A nanobody against a DUF493 domain protein

The surface we are looking at is a patch of strands and loops, bordered by the end of a helix and a tail at the start of the chain. It belongs to a DUF493 domain-containing protein from Succinivibrionaceae, and the binder covering it is a nanobody. Every structure and binding outcome here comes from a model, and none has been measured.

The target sequence is: MTTIFEDNKQDKNQPGFKDLMQFPAVVDFRIIIDALEEDGLNKLKAEMNKLTNGQCMEVKGEPRVSSNGKYVSYTLPARVGSAELLKSVYKAVGALPFVKHIL

The starting nanobody is: QVQLQESGGGLVQAGGSLRLSCAASGSNSSLLVVDWDRQAPGKQRELVATIKLSGNTEYADSVKGRFTISRDNAKNTVYLQMNSLKPEDTAVYYCNALFEDPAGNMTDYWGQGTQVTVSS

Folding the sequences together gives this model.
Amino acid sequence: MTTIFEDNKQDKNQPGFKDLMQFPAVVDFRIIIDALEEDGLNKLKAEMNKLTNGQCMEVKGEPRVSSNGKYVSYTLPARVGSAELLKSVYKAVGALPFVKHIL
Amino acid sequence: QVQLQESGGGLVQAGGSLRLSCAASGSNSSLLVVDWDRQAPGKQRELVATIKLSGNTEYADSVKGRFTISRDNAKNTVYLQMNSLKPEDTAVYYCNALFEDPAGNMTDYWGQGTQVTVSS
Repeated sequence: MTTIFEDNKQDKNQPGFKDLMQFPAVVDFRIIIDALEEDGLNKLKAEMNKLTNGQCMEVKGEPRVSSNGKYVSYTLPARVGSAELLKSVYKAVGALPFVKHIL
Repeated sequence: QVQLQESGGGLVQAGGSLRLSCAASGSNSSLLVVDWDRQAPGKQRELVATIKLSGNTEYADSVKGRFTISRDNAKNTVYLQMNSLKPEDTAVYYCNALFEDPAGNMTDYWGQGTQVTVSS
């Protein structure tokens, strides 16, 4: 199932675009790392659990490997309680040296 | 189809500077990350610098403070500015890029390399 959003029916004079997601939510983070990073998935899970207070779930699906094998993508679901935490996850995980990209 | 074109290598005296370029061209794929690697004679290939889509950068300890990776999104080009070059920086330098299509398929490309030679 793709993203589910409910329109905010109240006009608050604020931009409503940033409030389209309802929290808490389980978000499927897709994280791309160096395929040769030693223990890379466990490092990701440890960081995600630190950020989410233990709300990181098991990897979803099979890892995706890039065409020449240099990079690997994991889908890591986690429960996120606020937009602030969601933003913090993207920023903190995206800043990890072995992390190439997070979606 | 994505293509990478490396340029800027050459012979330079120690203490000098070079700027490597990695120009990307291609279809409907998004450029996610560019790595510069190098391989010196008799040594293993090593990561030199990374620039991510976010703008975050990472450097090998041996080049921190001397090399700078940067990106020009309008030209789809990544640069490696190499200052205070040392004979130990002599290597073939490779540009490696990761692309993702709208379906989420990941394709990585690497160039044929460009030689950098630093003389004493």

Numbering runs sequentially along each chain, with no antibody scheme. Each candidate changes the binder and is compared with the parent sequence, the best design up to that point.

We begin with L53F, L98T and N105H, which together are predicted to hinder binding severely. In the parent, CDR2's L53 rests on target H101, while in CDR3, L98 lies against target I32 and Y71 and N105 grazes R64. The candidate has no reliable placement, and we cannot single out one change.

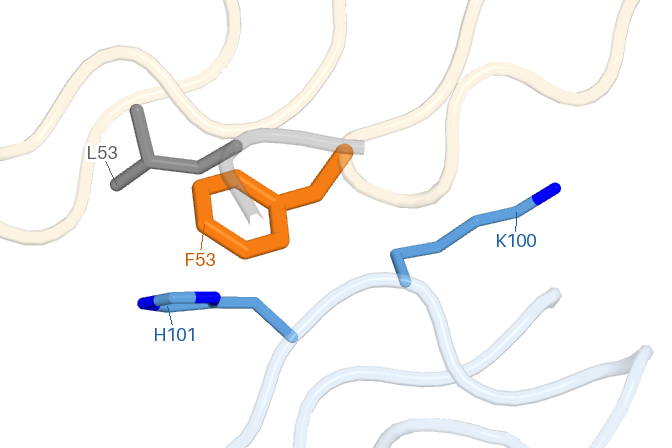
L53F beside target K100 and H101, with the old side chain gray, the new one orange and target residues blue. These views use one predicted model apiece and draw its polar contacts as dashes; the text goes by what most predictions agree on, which may be fewer bonds.

With L32Y in CDR1, the binder is expected to bind better. Leucine reaches only target H101, whereas tyrosine also covers I32 and L103. The broad ring probably suits this largely nonpolar patch. L32Y joins the parent sequence.

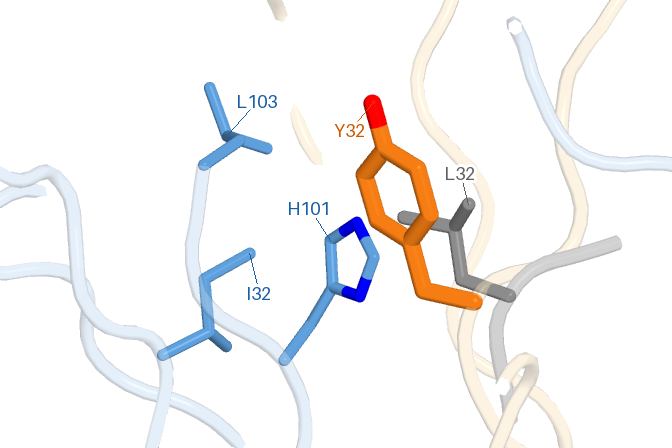
L32Y with target I32, H101 and L103, the old binder laid onto the new pose.

With N96M in CDR3, the modelled association deteriorates sharply. Asparagine sits against target K70, and with methionine no dependable pose emerges. A longer, nonpolar side chain may fit poorly beside that lysine.

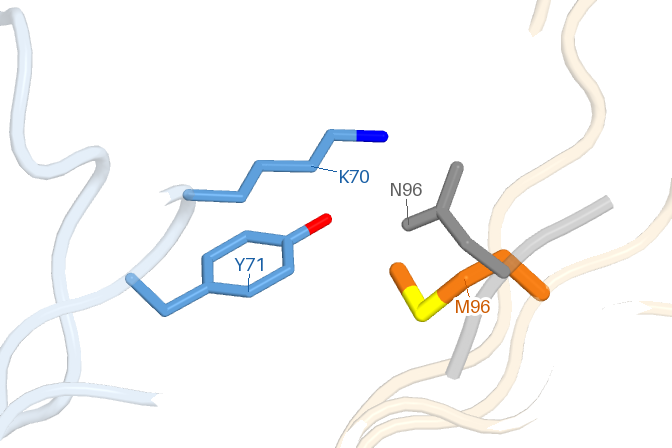
N96M near target K70 and Y71.

Between the parent and the L98Y candidate, the predicted better binder is the parent, by far. Leucine nestles against target I32 and Y71, while the tyrosine version cannot be placed with confidence. The ring may not fit that space.

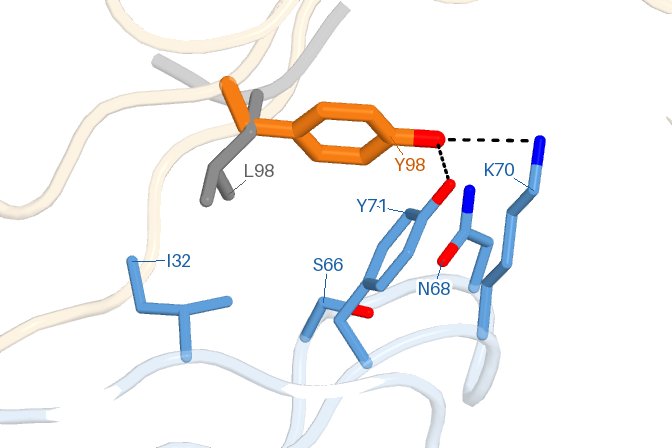
L98Y among target I32, S66 and Y71.

D108N in CDR3 greatly lowers predicted affinity. Aspartate hydrogen-bonds to target S66 and S67 and to the backbone of S67, N68 and K70. Asparagine is nearly the same size, yet gives no settled pose, suggesting that this loop wants a charged hydrogen-bond acceptor.

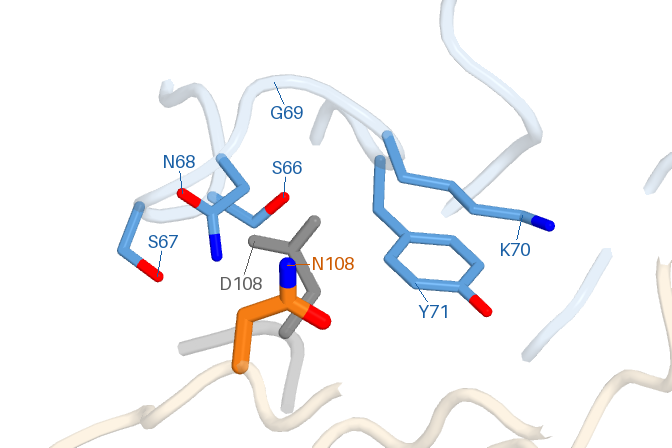
D108N at target S66 to Y71, the variant laid onto the earlier pose.

Together, Y32L, E58D and D108T are predicted to hinder binding badly. They remove the ring from target I32, H101 and L103, shorten the CDR2 side chain touching P97, and take the carboxylate from the S66 loop. The pose becomes uncertain, and any of them could contribute.

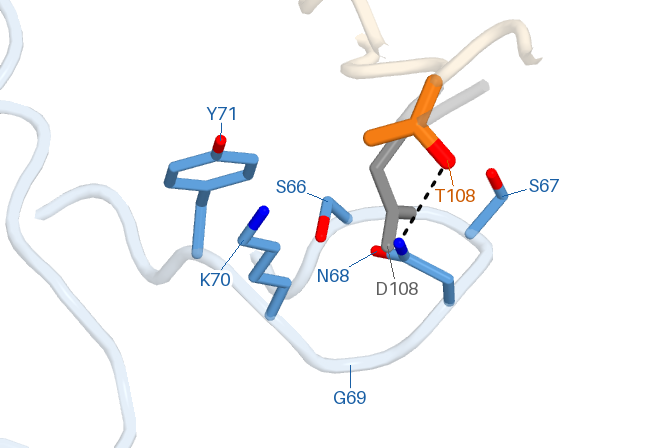
D108T beside target S66 to Y71.

With D35F in CDR1, the binder is expected to bind far worse. Aspartate forms salt bridges with target K70 and K100 and hydrogen-bonds to Y71. Phenylalanine can do neither, which plausibly explains why no clear pose appears.

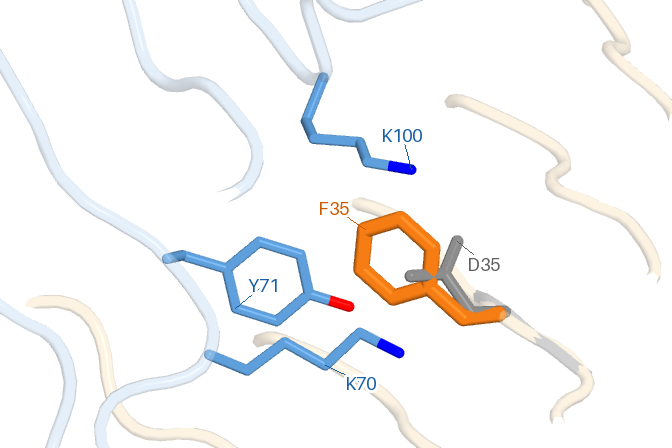
D35F with target K70, Y71 and K100, the variant laid onto the earlier pose.

With L98V, the computed association falls away steeply, and the placement is unreliable. Valine is still nonpolar, but it is shorter and branches earlier, so it may miss leucine's fit against target I32 and Y71.

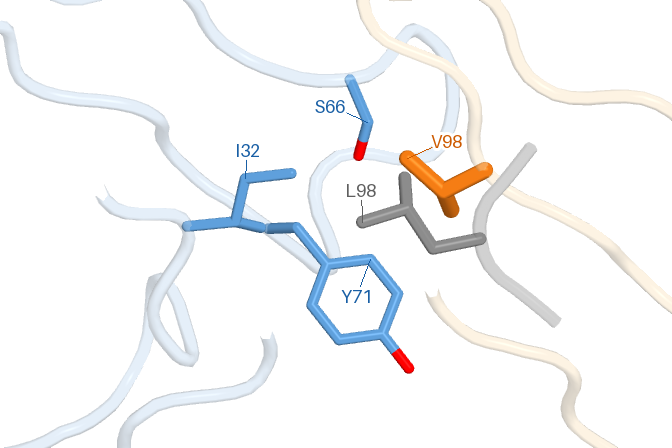
L98V near target I32, S66 and Y71.

Between the parent and E100I in CDR3, the prediction favors the candidate. Glutamate's salt bridge to target R30 goes, and isoleucine only brushes I32, H101 and L103. However, the backbone of binder G104 now hydrogen-bonds to target R30, and binder N105 to target R64, so the gain may come from the loop resettling. E100I is carried forward.

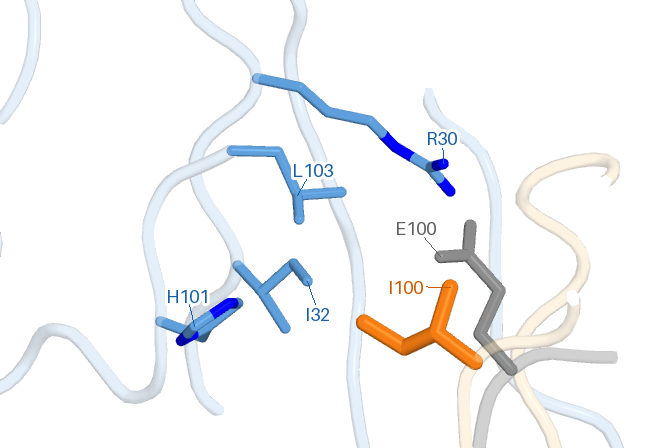
E100I with target R30, I32, H101 and L103.

K52N in CDR2 brings a large drop in predicted affinity. Lysine hydrogen-bonds to the target backbone at G94, L96 and V99, where the helix ends. Asparagine bonds to the backbone of target K100 instead. Exposed carbonyls at a helix end welcome a positive charge, and leaving them unattended is probably costly.

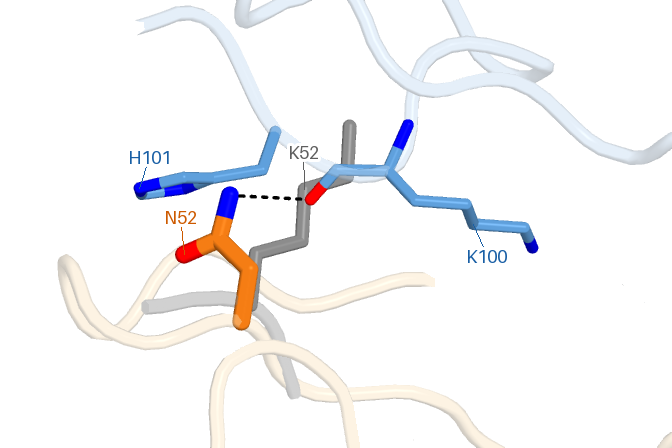
K52N with target K100 and H101, the old binder laid onto the new pose.

For this binder, L53S is predicted to hinder binding. Leucine leans on target H101, whereas serine only skims it and the tail residues E6, D7 and N8. Lost packing is the likely cost in this setting.

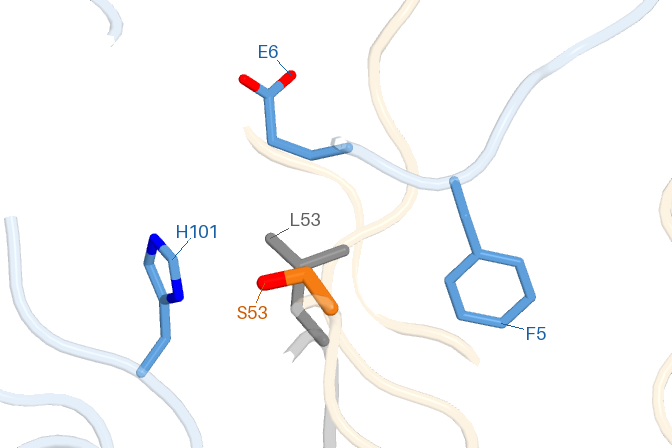
L53S near target F5, E6 and H101.

With L98F, the binder is expected to bind much worse. Leucine's contacts with target I32 and Y71 give way to an unresolved pose. Since both larger and smaller nonpolar side chains fail here, shape appears decisive.

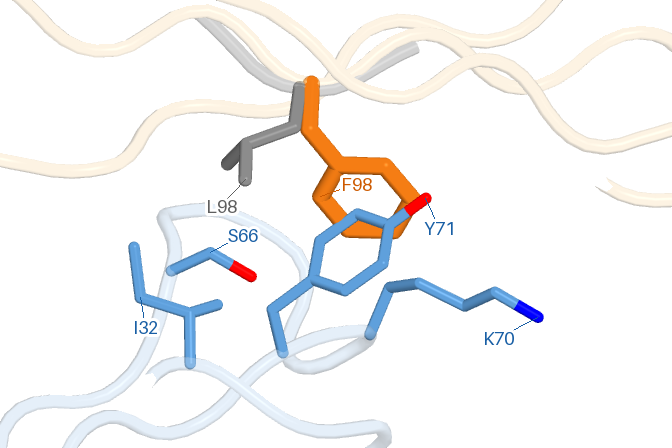
L98F among target I32, S66 and Y71, the variant laid onto the earlier pose.

With L31I, N56R and E58K, the modelled association weakens. Position 31 in CDR1 has no steady contact either way. In CDR2, R56 settles against target A95, which asparagine only grazed, and K58 largely loses glutamate's contact with target P97. We cannot apportion the loss.

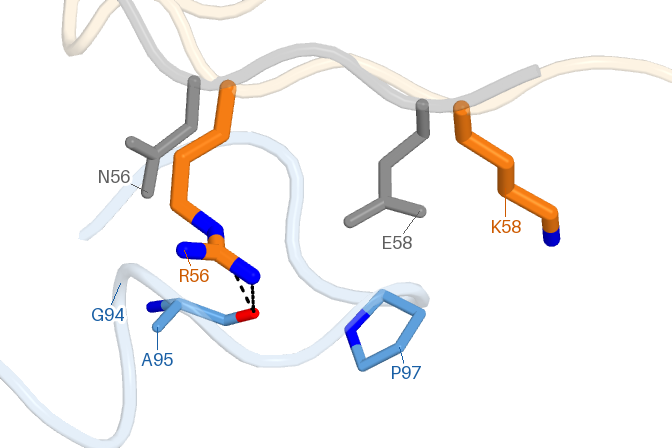
N56R and E58K near target G94, A95 and P97.

Between the parent and D108V, the parent is the far better predicted binder. Valine touches target N68 and Y71 and keeps a backbone bond to S67, but aspartate's side-chain hydrogen bonds vanish. The pose shifts, breaking salt bridges from binder D35 to target K100 and binder D37 to target K70. The aspartate seems to hold the wider interface in register.

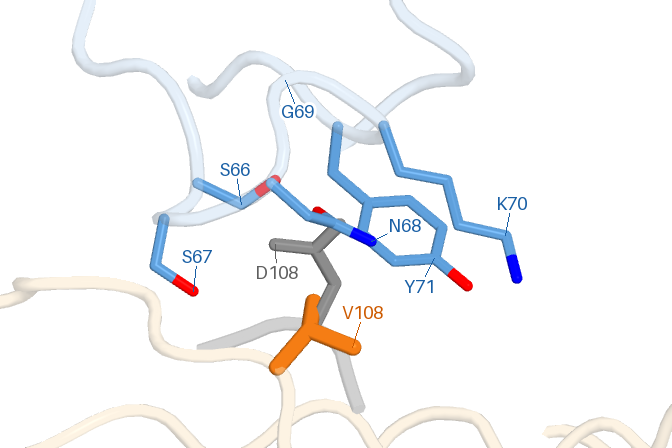
D108V at target S66 to Y71.

D35L cuts predicted affinity sharply and leaves no trustworthy pose. Like phenylalanine, leucine offers nothing polar to target K70, K100 or Y71, so the missing carboxylate is the likely common cause.

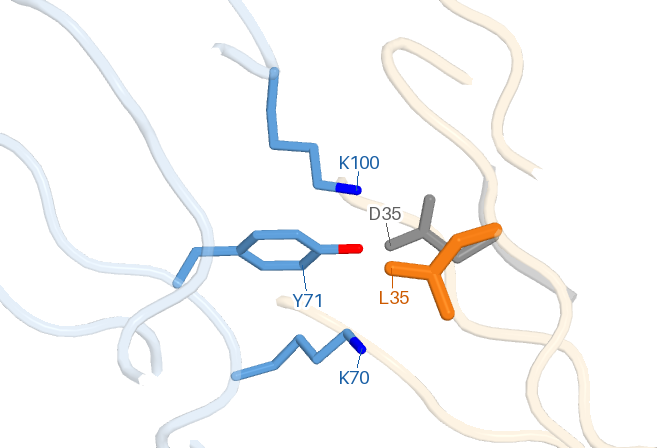
D35L with target K70, Y71 and K100, the variant laid onto the earlier pose.

G104E in CDR3 is predicted to be roughly binding-neutral. Glycine's backbone hydrogen-bonds to target R30 and R64. Glutamate keeps the R30 bond, adds a salt bridge there and touches L103, but loses the R64 bond. These may cancel, and the parent stays.

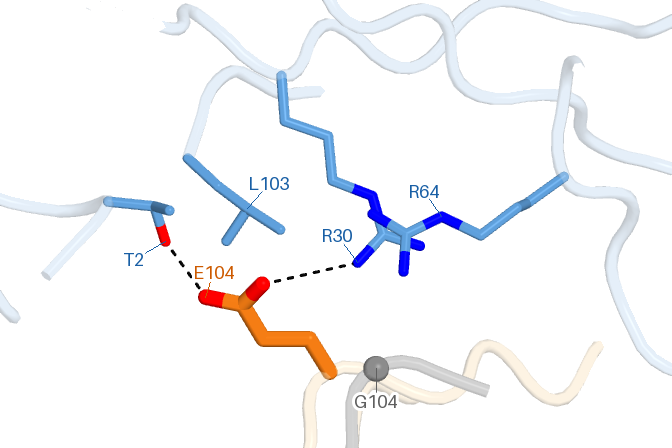
G104E with target R30, R64 and L103.

With K52N, L53S and E58K together, the binder is expected to bind better. K58 leaves target P97 and takes over K52's hydrogen bonds to the backbone of target G94, L96 and V99. N52 bonds to the target's K100 backbone, and S53 hydrogen-bonds to H101, where leucine only packed. Each change has already appeared in a losing candidate, so they seem to depend on one another: one lysine vacates the helix end and another fills it. All three enter the parent sequence.

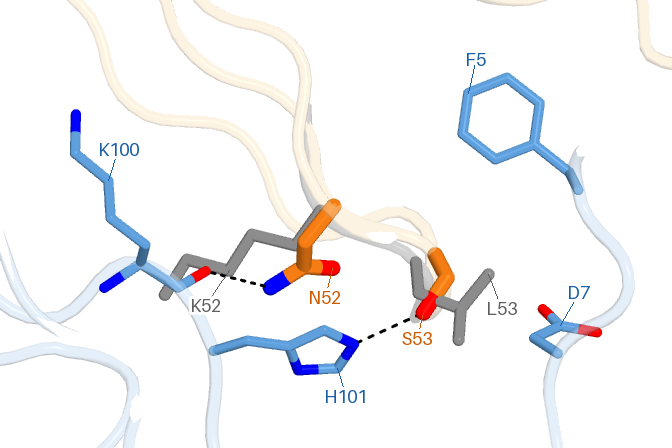
K52N and L53S with target F5, D7, K100 and H101, the old binder laid onto the new pose.

With Y32L, K58N and G104Y, the computed association deteriorates greatly. L32 keeps target H101 but loses L103, which Y104 now touches while giving up the backbone bond to R30. N58 bonds to the target's P97 backbone, leaving the helix end without a lysine. The pose shifts, bringing binder D35 near the like-charged target D34. Several of these effects could be responsible.

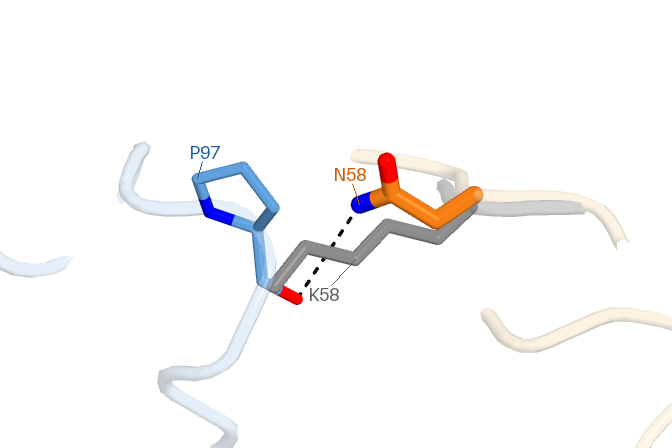
K58N beside target P97, the old binder laid onto the new pose.

Between the parent and N56R, the prediction favors neither. Asparagine has no steady contact, while arginine hydrogen-bonds to the backbone of target K91 and touches G94. Ordering a flexible side chain at the rim may cost what it gains, and the parent stays.

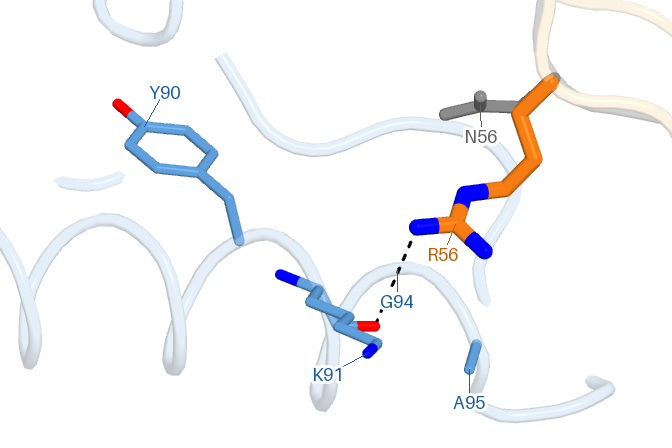
N56R with target K91, G94 and A95.

The best design overall carries L32Y, K52N, L53S, E58K and E100I. It is predicted to bind far better than the start, with a confidently modelled interface.

Its sequence is: QVQLQESGGGLVQAGGSLRLSCAASGSNSSLYVVDWDRQAPGKQRELVATINSSGNTKYADSVKGRFTISRDNAKNTVYLQMNSLKPEDTAVYYCNALFIDPAGNMTDYWGQGTQVTVSS

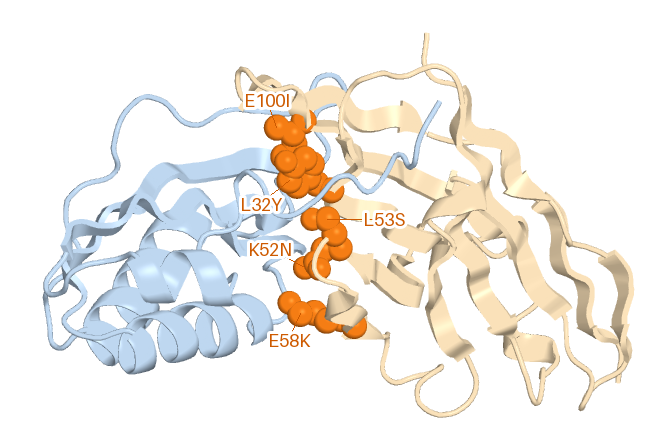
The final complex, with the target pale blue, the binder pale orange and side chains that differ from the start as orange spheres.

So what does this target want? The predictions favor aspartate at binder position 108 for the target's S66 to K70 loop, and aspartate at 35 facing target Y71 and its neighboring lysines. They favor leucine at 98 against target I32 and Y71, and asparagine over methionine at 96. Binder D37 and M106 also contact the target, though neither is tested.

They also favor tyrosine at binder position 32 over target H101 and L103, isoleucine over glutamate at 100, and a lysine reaching the target backbone at G94, L96 and V99. That lysine does best from position 58, accompanied by the small polar N52 and S53.

The predictions argue against removing the charge at 35 or 108, reshaping 98, or withdrawing the lysine without a replacement. Extra contacts from E104 or R56 bring no clear predicted gain.